Student: The target is a DUF4262 domain-containing protein from Croceicoccus marinus: MPTALEFEDSDLDPREREFLTEIRKYGWFNTRVFDPDQIEPDFSYSTGIFESVGFPEIIVFSLPKQVSHDILWDIYRDLADGKSFASRTKIPGILGNHDAVLMPVAKSKYGEHLGWSQRFYRGDDFPCLQLIWPDREGLFPWEAYFDQSFVDDQPDLSGIGWGNLKIE

The starting design is a 76-residue minibinder: MAFRFRNTLSDEEVLRRYREHLARWRGHLARVAALAPELARPPRRRADDQPTLVPAIDPNAKTPADRFRYAVLVPR

Folding the sequences together gives this model.
């Protein structure tokens, strides 16, 4: 599949060159996004994971930048070592004290959230999962008794609603 | 269409706005940050894990009132 790695340096600005240089060197790039109007939560997302190791790109909301970076880096290293991760189910091995859930991101959500990945893949023909983290009791936003103080920290990017999906 | 994208803000200005954003959103970020140690794996340290902070522009952002991006170089 053609990606932005095929572009010549003369067609790129310095930030685009650095972005591609890092993907060539490390296999992926972490983009952190913030909303200066504070309407939407901060998030981090990957570009290059799919090209490099065949696993979906990953978006994660609200966690501090360095925490999300460390989590995504560890996921990438595990993938590069031949591990894989199931989606739509609680899985260990991503977070330290709790399970996580990897939930598909609807294509309709790409334009608002995955701008560098859309440019890298030259369109929407790449998969993306949202890394969803639980509250202190290990409950997820779709579960009863989920701590409501965290309800706005993780938007539902599934397109159909997490409550309408079977999550194991 | 080529990898087309116009930056309207300097790296320094994006970083300044991001620091201002963190200061304004301190309470919300502090609440989530207090949860983060329970979610994170134990810290790892590698000799080549030194991040370089490089602001990135959101390709979908407009000027003004743009969302700002904050890129982190990915060490091995």
């Amino acid at each position: 599949m053609p990606t932005a790695l095929e572009f010549e340096d003369s067609d790129l600005d310095p930030r685009e060159r650095e972005f591609l240089t890092e993907i060539r060197k490390y296999g992926w790039f972490n983009t952190r996004v913030f909303d200066p109007d504070q309407i939407e939560p901060d998030f981090s997302y990957s570009t290059g994971i799919f090209e490099s190791v065949g696993f979906p790109e990953i978006i994660v909301f609200s966690l501090p930048k360095q925490v999300s970076h460390d989590i995504l880096w560890d996921i990438y290293r595990d993938l590069a070592d031949g591990k894989s991760f199931a989606s739509r189910t609680k899985i260990p091995g991503i977070l330290g004290n709790h399970d996580a859930v990897l939930m598909p991101v609807a294509k309709s959500k790409y334009g608002e959230h995955l701008g560098w990945s859309q440019r890298f893949y030259r369109g929407d023909d790449f998969p993306c999962l949202q890394l969803i983290w639980p509250d202190r009791e290990g409950l997820f936003p779709w579960e009863a008794y989920f701590d409501q103080s965290f309800v706005d920290d993780q938007p539902d990017l599934s397109g159909i609603g997490w409550g309408n999906l079977k999550i194991e | 269409m080529a990898f087309r994208f116009r930056n309207t803000l300097s790296d320094e200005e994006v970083l300044r706005r991001y620091r201002e954003h963190l200061a304004r959103w301190r309470g919300h970020l502090a609440r989530v940050a207090a949860l983060a140690p329970e979610l994170a794996r134990p810290p790892r340290r590698r000799a080549d894990d030194q991040p370089t902070l490089v602001p990135a522009i959101d390709p979908n952002a407009k000027t003004p009132a743009d969302r700002f991006r904050y890129a982190v170089l990915v060490p091995r």

Where do they meet?

Tutor: The binder's first helix lies against target residues including Phe34, Leu63, Trp133 and Phe150, while its loops reach charged ones such as Glu40, Asp74 and Asp78. All structures and binding effects here are computed, not measured.

Student: Round one pairs Asn7His with Asp48Pro. Binder Asn7 hydrogen-bonds to target Arg15, and Asp48 has no regular partner. What happens?

Tutor: The pair is favored by the calculation and becomes the baseline. His7 lets go of the target, while Pro48 rests against target Tyr26 and Trp73. Proline's ring plausibly suits those aromatics, though this round cannot separate the two substitutions.

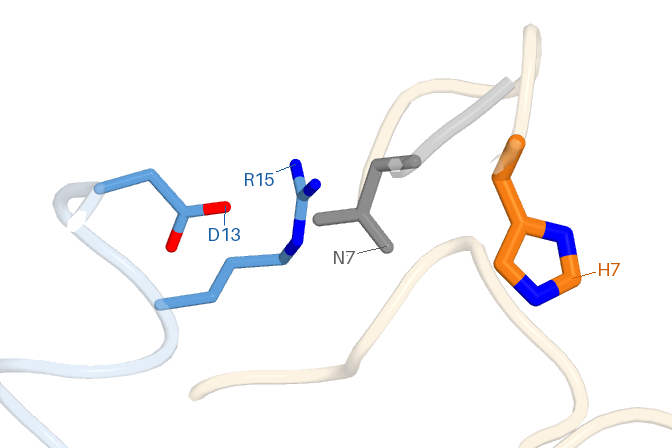
Asn7His, with the old side chain gray, the new one orange, and target Asp13 and Arg15 blue. Each close-up shows one of several predicted models, with close polar atoms joined by dashes; the text follows the consensus of the predictions, so the two can differ.

Student: What if Pro48Val puts valine beside target Tyr26 and Trp73?

Tutor: That is expected to be a far weaker binder than the baseline. Val48 makes no lasting contact, and the binder shifts position. Hydrophobicity alone seems insufficient here.

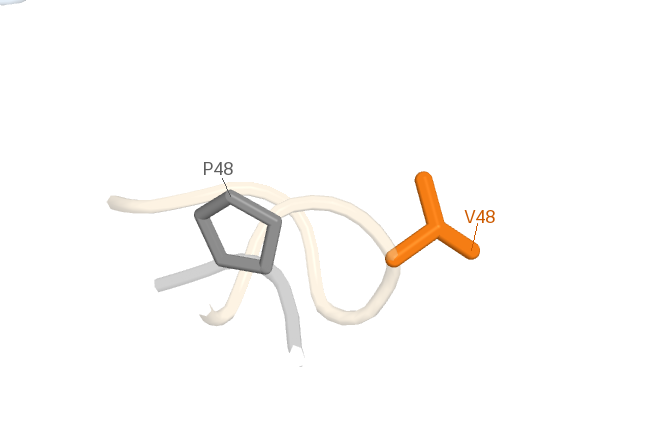
Pro48Val, with the old binder overlaid on the new pose.

Student: Binder Arg69 touches target Val33 and Asp35 and hydrogen-bonds to the Glu112 backbone. How does Arg69His fare?

Tutor: The calculation disfavors it. His69 only grazes target Trp116, probably because it is too short to reach arginine's partners.

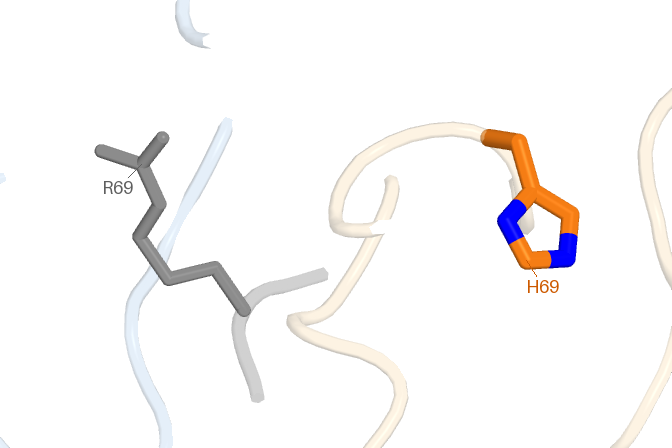
Arg69His, with the old binder overlaid on the new pose.

Student: And Arg41Tyr? Arg41 forms a salt bridge with target Asp78, hydrogen-bonds to the Gly93 backbone, and lies against Asp74 and the Gly93 to Gly96 loop.

Tutor: It is strongly disfavored by the calculation. The variant cannot be placed reliably, so its contacts are unknown. Losing a positive charge beside two aspartates is a likely cost.

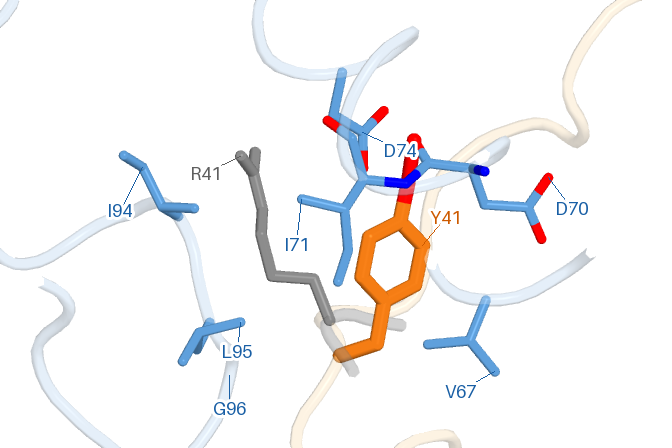
Arg41Tyr among target residues including Asp70, Asp74, Ile94 and Leu95.

Student: Binder Arg76 only brushes target Gln66 and His69. What does Arg76Phe do?

Tutor: A weaker binder is expected. Phe76 contacts target Asn30, Lys65 and His69, but binder Arg41 loses its packing against target Gly93 and Ile94. The local gain may come at the expense of the fit elsewhere.

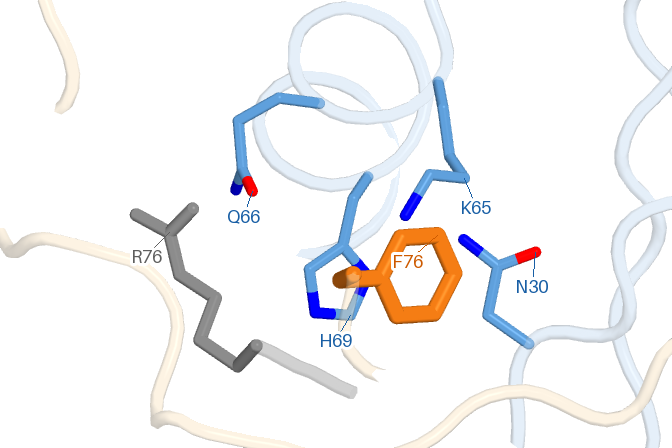
Arg76Phe in overlay, with target Asn30, Lys65, Gln66 and His69.

Student: Asn60Asp changes a residue that touches target Glu112 and hydrogen-bonds to the Gly115 backbone. What follows?

Tutor: The substitution is disfavored by the calculation, and Asp60 keeps no stable contact. Aspartate's side chain cannot donate a hydrogen bond, and target Glu112 may repel it.

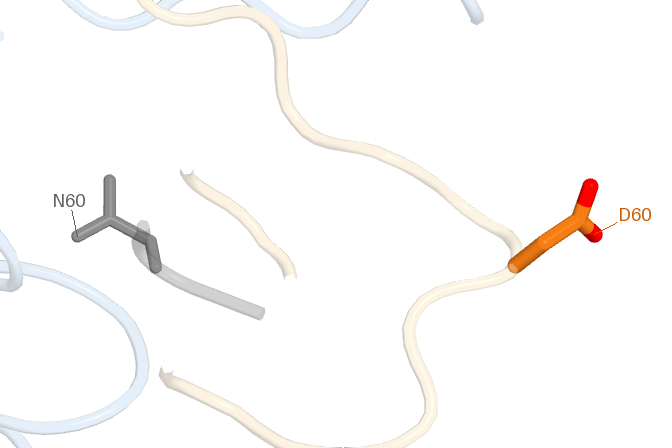
Asn60Asp, with the old binder overlaid on the new pose.

Student: Binder Phe5 leans on target Trp116 and Arg119. What about Phe5Asn?

Tutor: This is expected to be a stronger binder, so Asn5 joins His7 and Pro48 in the baseline. Asn5 has no persistent partner, while binder Arg17 gains contact with target Phe34, and binder Gln50 with target His69. The benefit may be indirect, as the local contacts don't explain it.

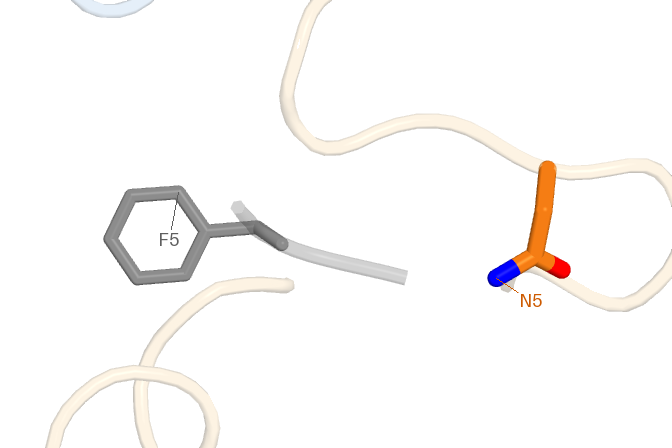
Phe5Asn, with the old binder overlaid on the new pose.

Student: The backbone of binder Arg46 hydrogen-bonds to target Arg77. How does Arg46Pro compare?

Tutor: The calculation disfavors it relative to the new baseline. Pro46 keeps that bond, so the contacts offer no clear reason.

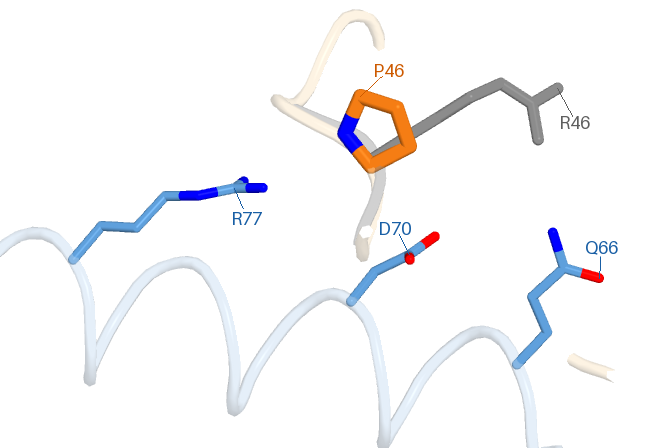
Arg46Pro with target Gln66, Asp70 and Arg77.

Student: In the binder's first helix, Val32 nestles among target Ser62, Leu63, Trp133, Phe150 and Asp153. What comes of Val32Ile?

Tutor: Binding is predicted to be much weaker. Ile32 loses target Trp133, and neighboring binder Arg31 loses target Ser149. The pocket may be too snug for an extra carbon.

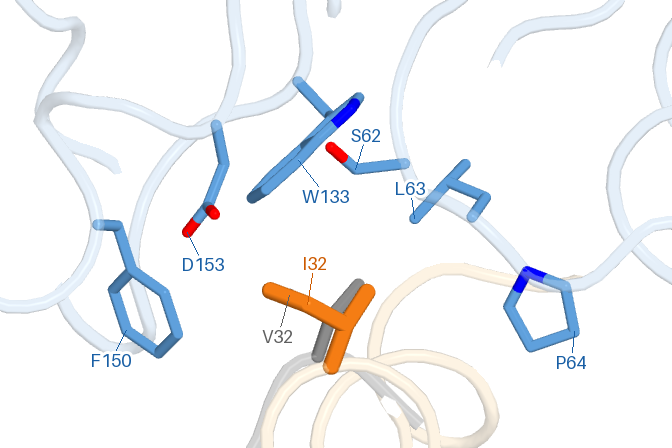
Val32Ile among target residues including Leu63, Trp133 and Phe150.

Student: A helical turn along, binder Leu35 sits against target Trp133, Arg136 and Phe150. And Leu35Arg?

Tutor: It is heavily disfavored by the calculation. Arg35 hydrogen-bonds to the target backbone at Pro134 and Asp135, but loses Trp133 and brings its charge close to Arg136. Repulsion and poorer nonpolar packing probably outweigh the new bonds.

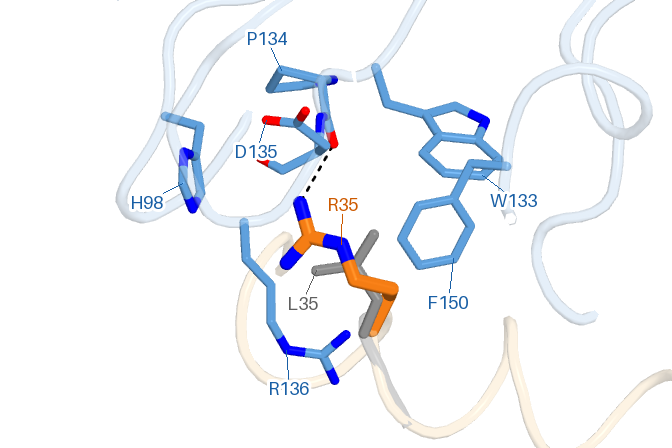
Leu35Arg among target residues including Trp133, Arg136 and Phe150.

Student: Pro48Glu returns to the proline resting on target Tyr26 and Trp73. What is predicted?

Tutor: A far weaker binder is expected. Glu48 finds no steady partner, the binder moves, and the backbone bond from binder Pro55 to target Phe34 disappears. Aspartate, valine and glutamate all miss the aromatic patch, suggesting that proline's shape and rigidity matter.

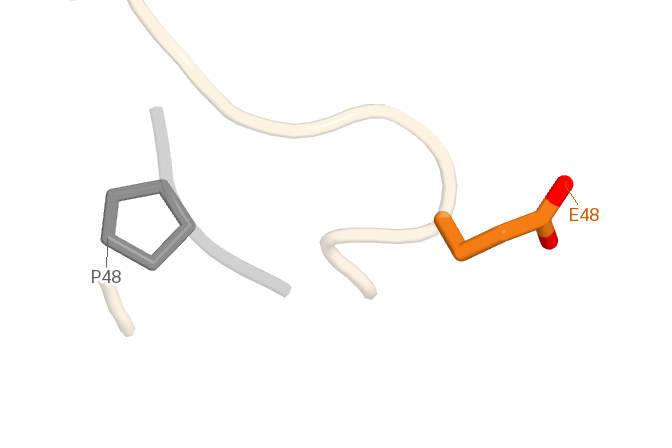
Pro48Glu, with the old binder overlaid on the new pose.

Student: The next round combines Arg24Tyr and Arg67Lys. Arg24 touches target Gln38, while Arg67 forms a salt bridge with target Glu40 and hydrogen-bonds to the Glu112 backbone.

Tutor: Together they are strongly disfavored by the calculation. Tyr24 still touches Gln38, but Lys67 disengages despite keeping the charge. Arginine's branched tip may be needed to span both partners, although neither substitution is tested alone.

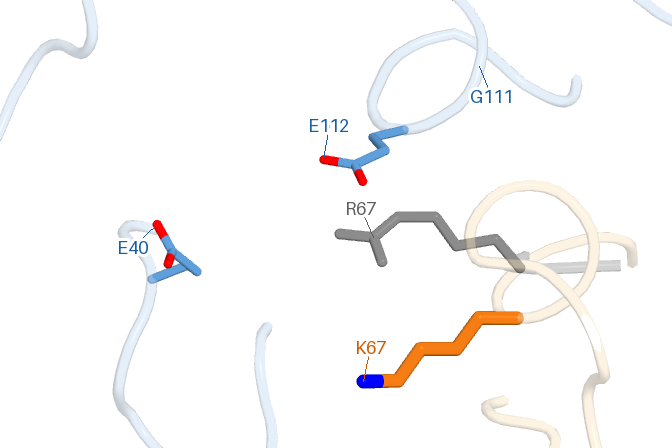
Arg67Lys with target Glu40, Gly111 and Glu112.

Student: What of Arg31Asn with Arg41Tyr? Arg31 lies against target Ser149 and Phe150. In this baseline, Arg41 pairs with target Asp74 and holds the Gly93 to Gly96 loop.

Tutor: This variant is expected to bind much more weakly. Asn31 retains only Phe150, and Tyr41 merely skims target Gly96 and Asn97. That fits the earlier result for Arg41Tyr alone, but leaves Asn31's share unknown.

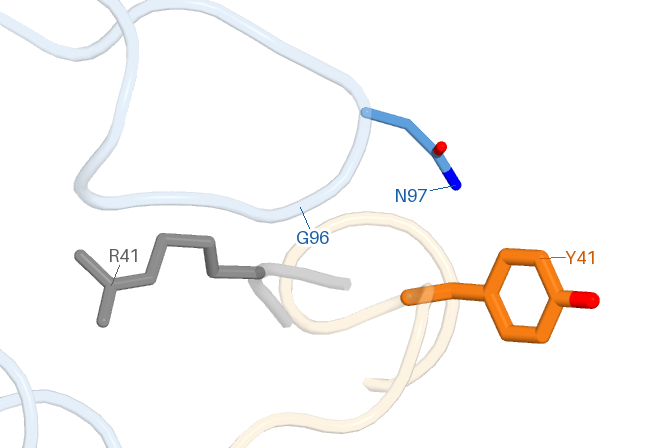
Arg41Tyr in overlay, with target Gly96 and Asn97.

Student: And Arg45Trp with Arg76Asp? Arg45 touches the like-charged target Arg77, and Arg76 now has a salt bridge with target Asp70.

Tutor: The calculation disfavors the pair by a wide margin and gives no trustworthy placement. Asp76 might repel Asp70, or tryptophan might be hard to accommodate, but their effects cannot be separated.

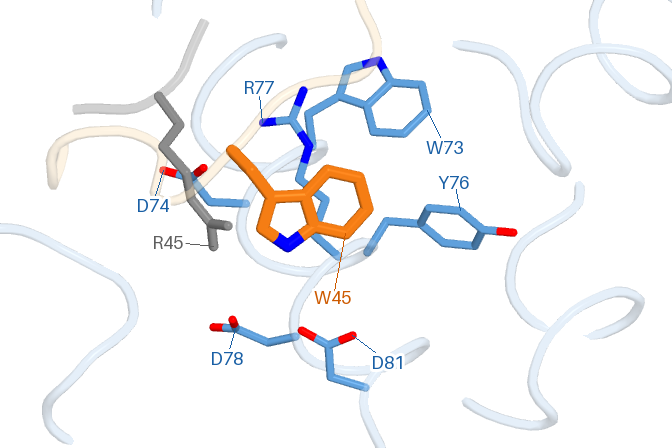
Arg45Trp overlaid on the earlier design's pose, near target residues including Trp73, Arg77 and Asp78.

Student: In the binder's first strand, Pro55 touches target Thr31 and Val33 and shares a backbone hydrogen bond with Phe34. What does Pro55Val do?

Tutor: It is favored by the calculation and enters the baseline. Val55 still touches target Val33 and now pairs its backbone with both Arg32 and Phe34. Valine suits strands and has the backbone NH that proline lacks, which likely improves the pairing.

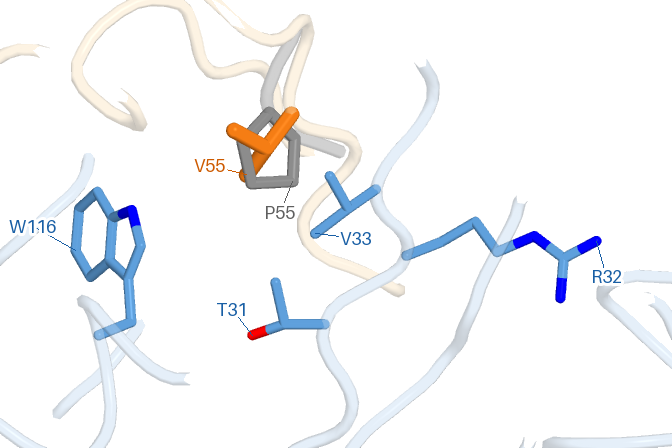
Pro55Val with target Thr31, Arg32, Val33 and Trp116.

Student: Next door, binder Ala56 contacts target Phe34 and Pro36. How about Ala56Ser?

Tutor: Predicted binding is essentially unchanged, so the baseline keeps alanine. Ser56 holds on to Phe34 but not Pro36, and either small side chain seems acceptable.

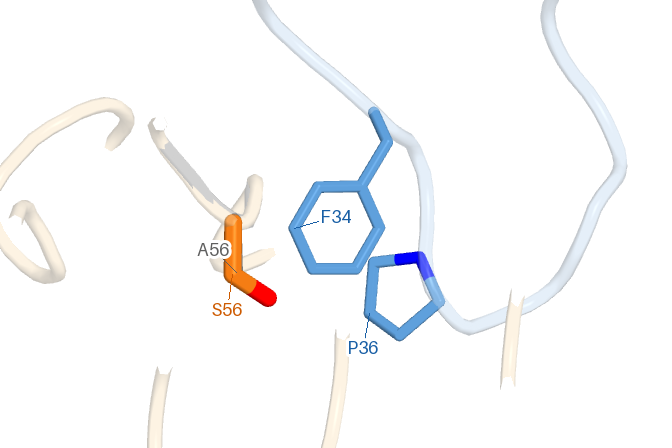
Ala56Ser with target Phe34 and Pro36.

Student: Binder Pro59 has only a glancing contact with target Asp37. And Pro59His?

Tutor: The calculation has no clear preference, and proline stays. His59 hydrogen-bonds to target Asp35 and touches Asp37, but these polar contacts may do little more than replace ones with water.

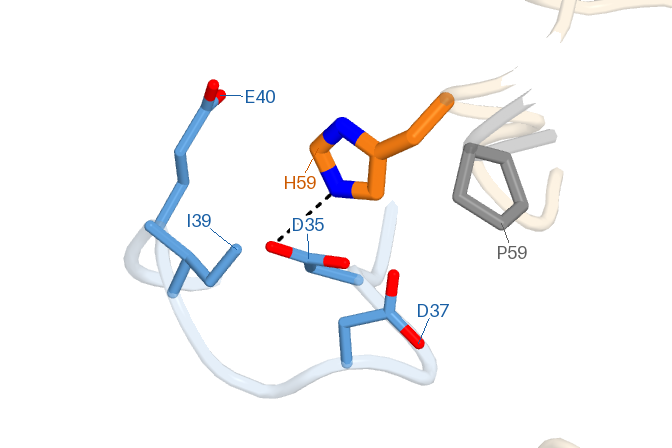
Pro59His with target Asp35, Asp37, Ile39 and Glu40.

Student: Which design comes out best overall?

Tutor: The one carrying Phe5Asn, Asn7His, Asp48Pro and Pro55Val. It is expected to be a far stronger binder than the start, and its interface is predicted with confidence: MAFRNRHTLSDEEVLRRYREHLARWRGHLARVAALAPELARPPRRRAPDQPTLVVAIDPNAKTPADRFRYAVLVPR

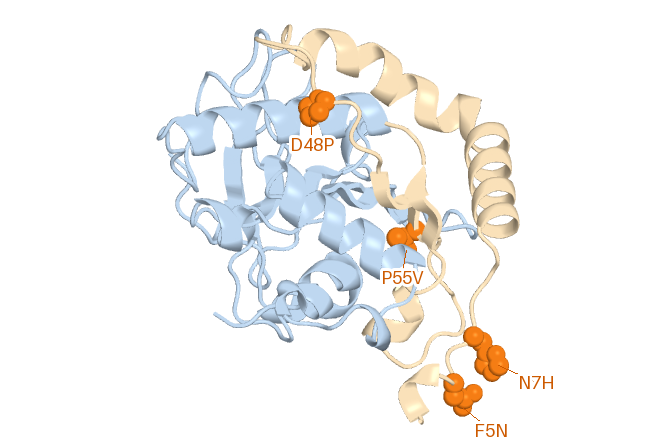
The final complex, with the target pale blue, the binder pale orange, and side chains that differ from the start as orange spheres.

Student: So what does this target want from a binder?

Tutor: The predictions favor a helix with closely fitting nonpolar side chains, Val32 and Leu35, against target Trp133 and Phe150. They also favor a strand in which Leu53, Val55 and Ile57 pair with the target backbone at Asn30, Arg32 and Phe34. Proline's value depends on its setting: it is preferred at binder position 48, against target Tyr26 and Trp73, but not at 46 or 55.

Around these contacts, the favored design keeps Arg41 by target Asp74 and Asp78 and Arg67 by target Glu40, though Arg67 is changed only as part of a pair. Binder Asn60, Arg69 and Arg76 are each preferred to the single replacement tried, asparagine is preferred to phenylalanine at 5, and positions 56 and 59 show some tolerance.

The predictions argue against extra bulk at binder position 32, a positive charge at 35, tyrosine at 41, valine or glutamate at 48, and a negative charge at 60.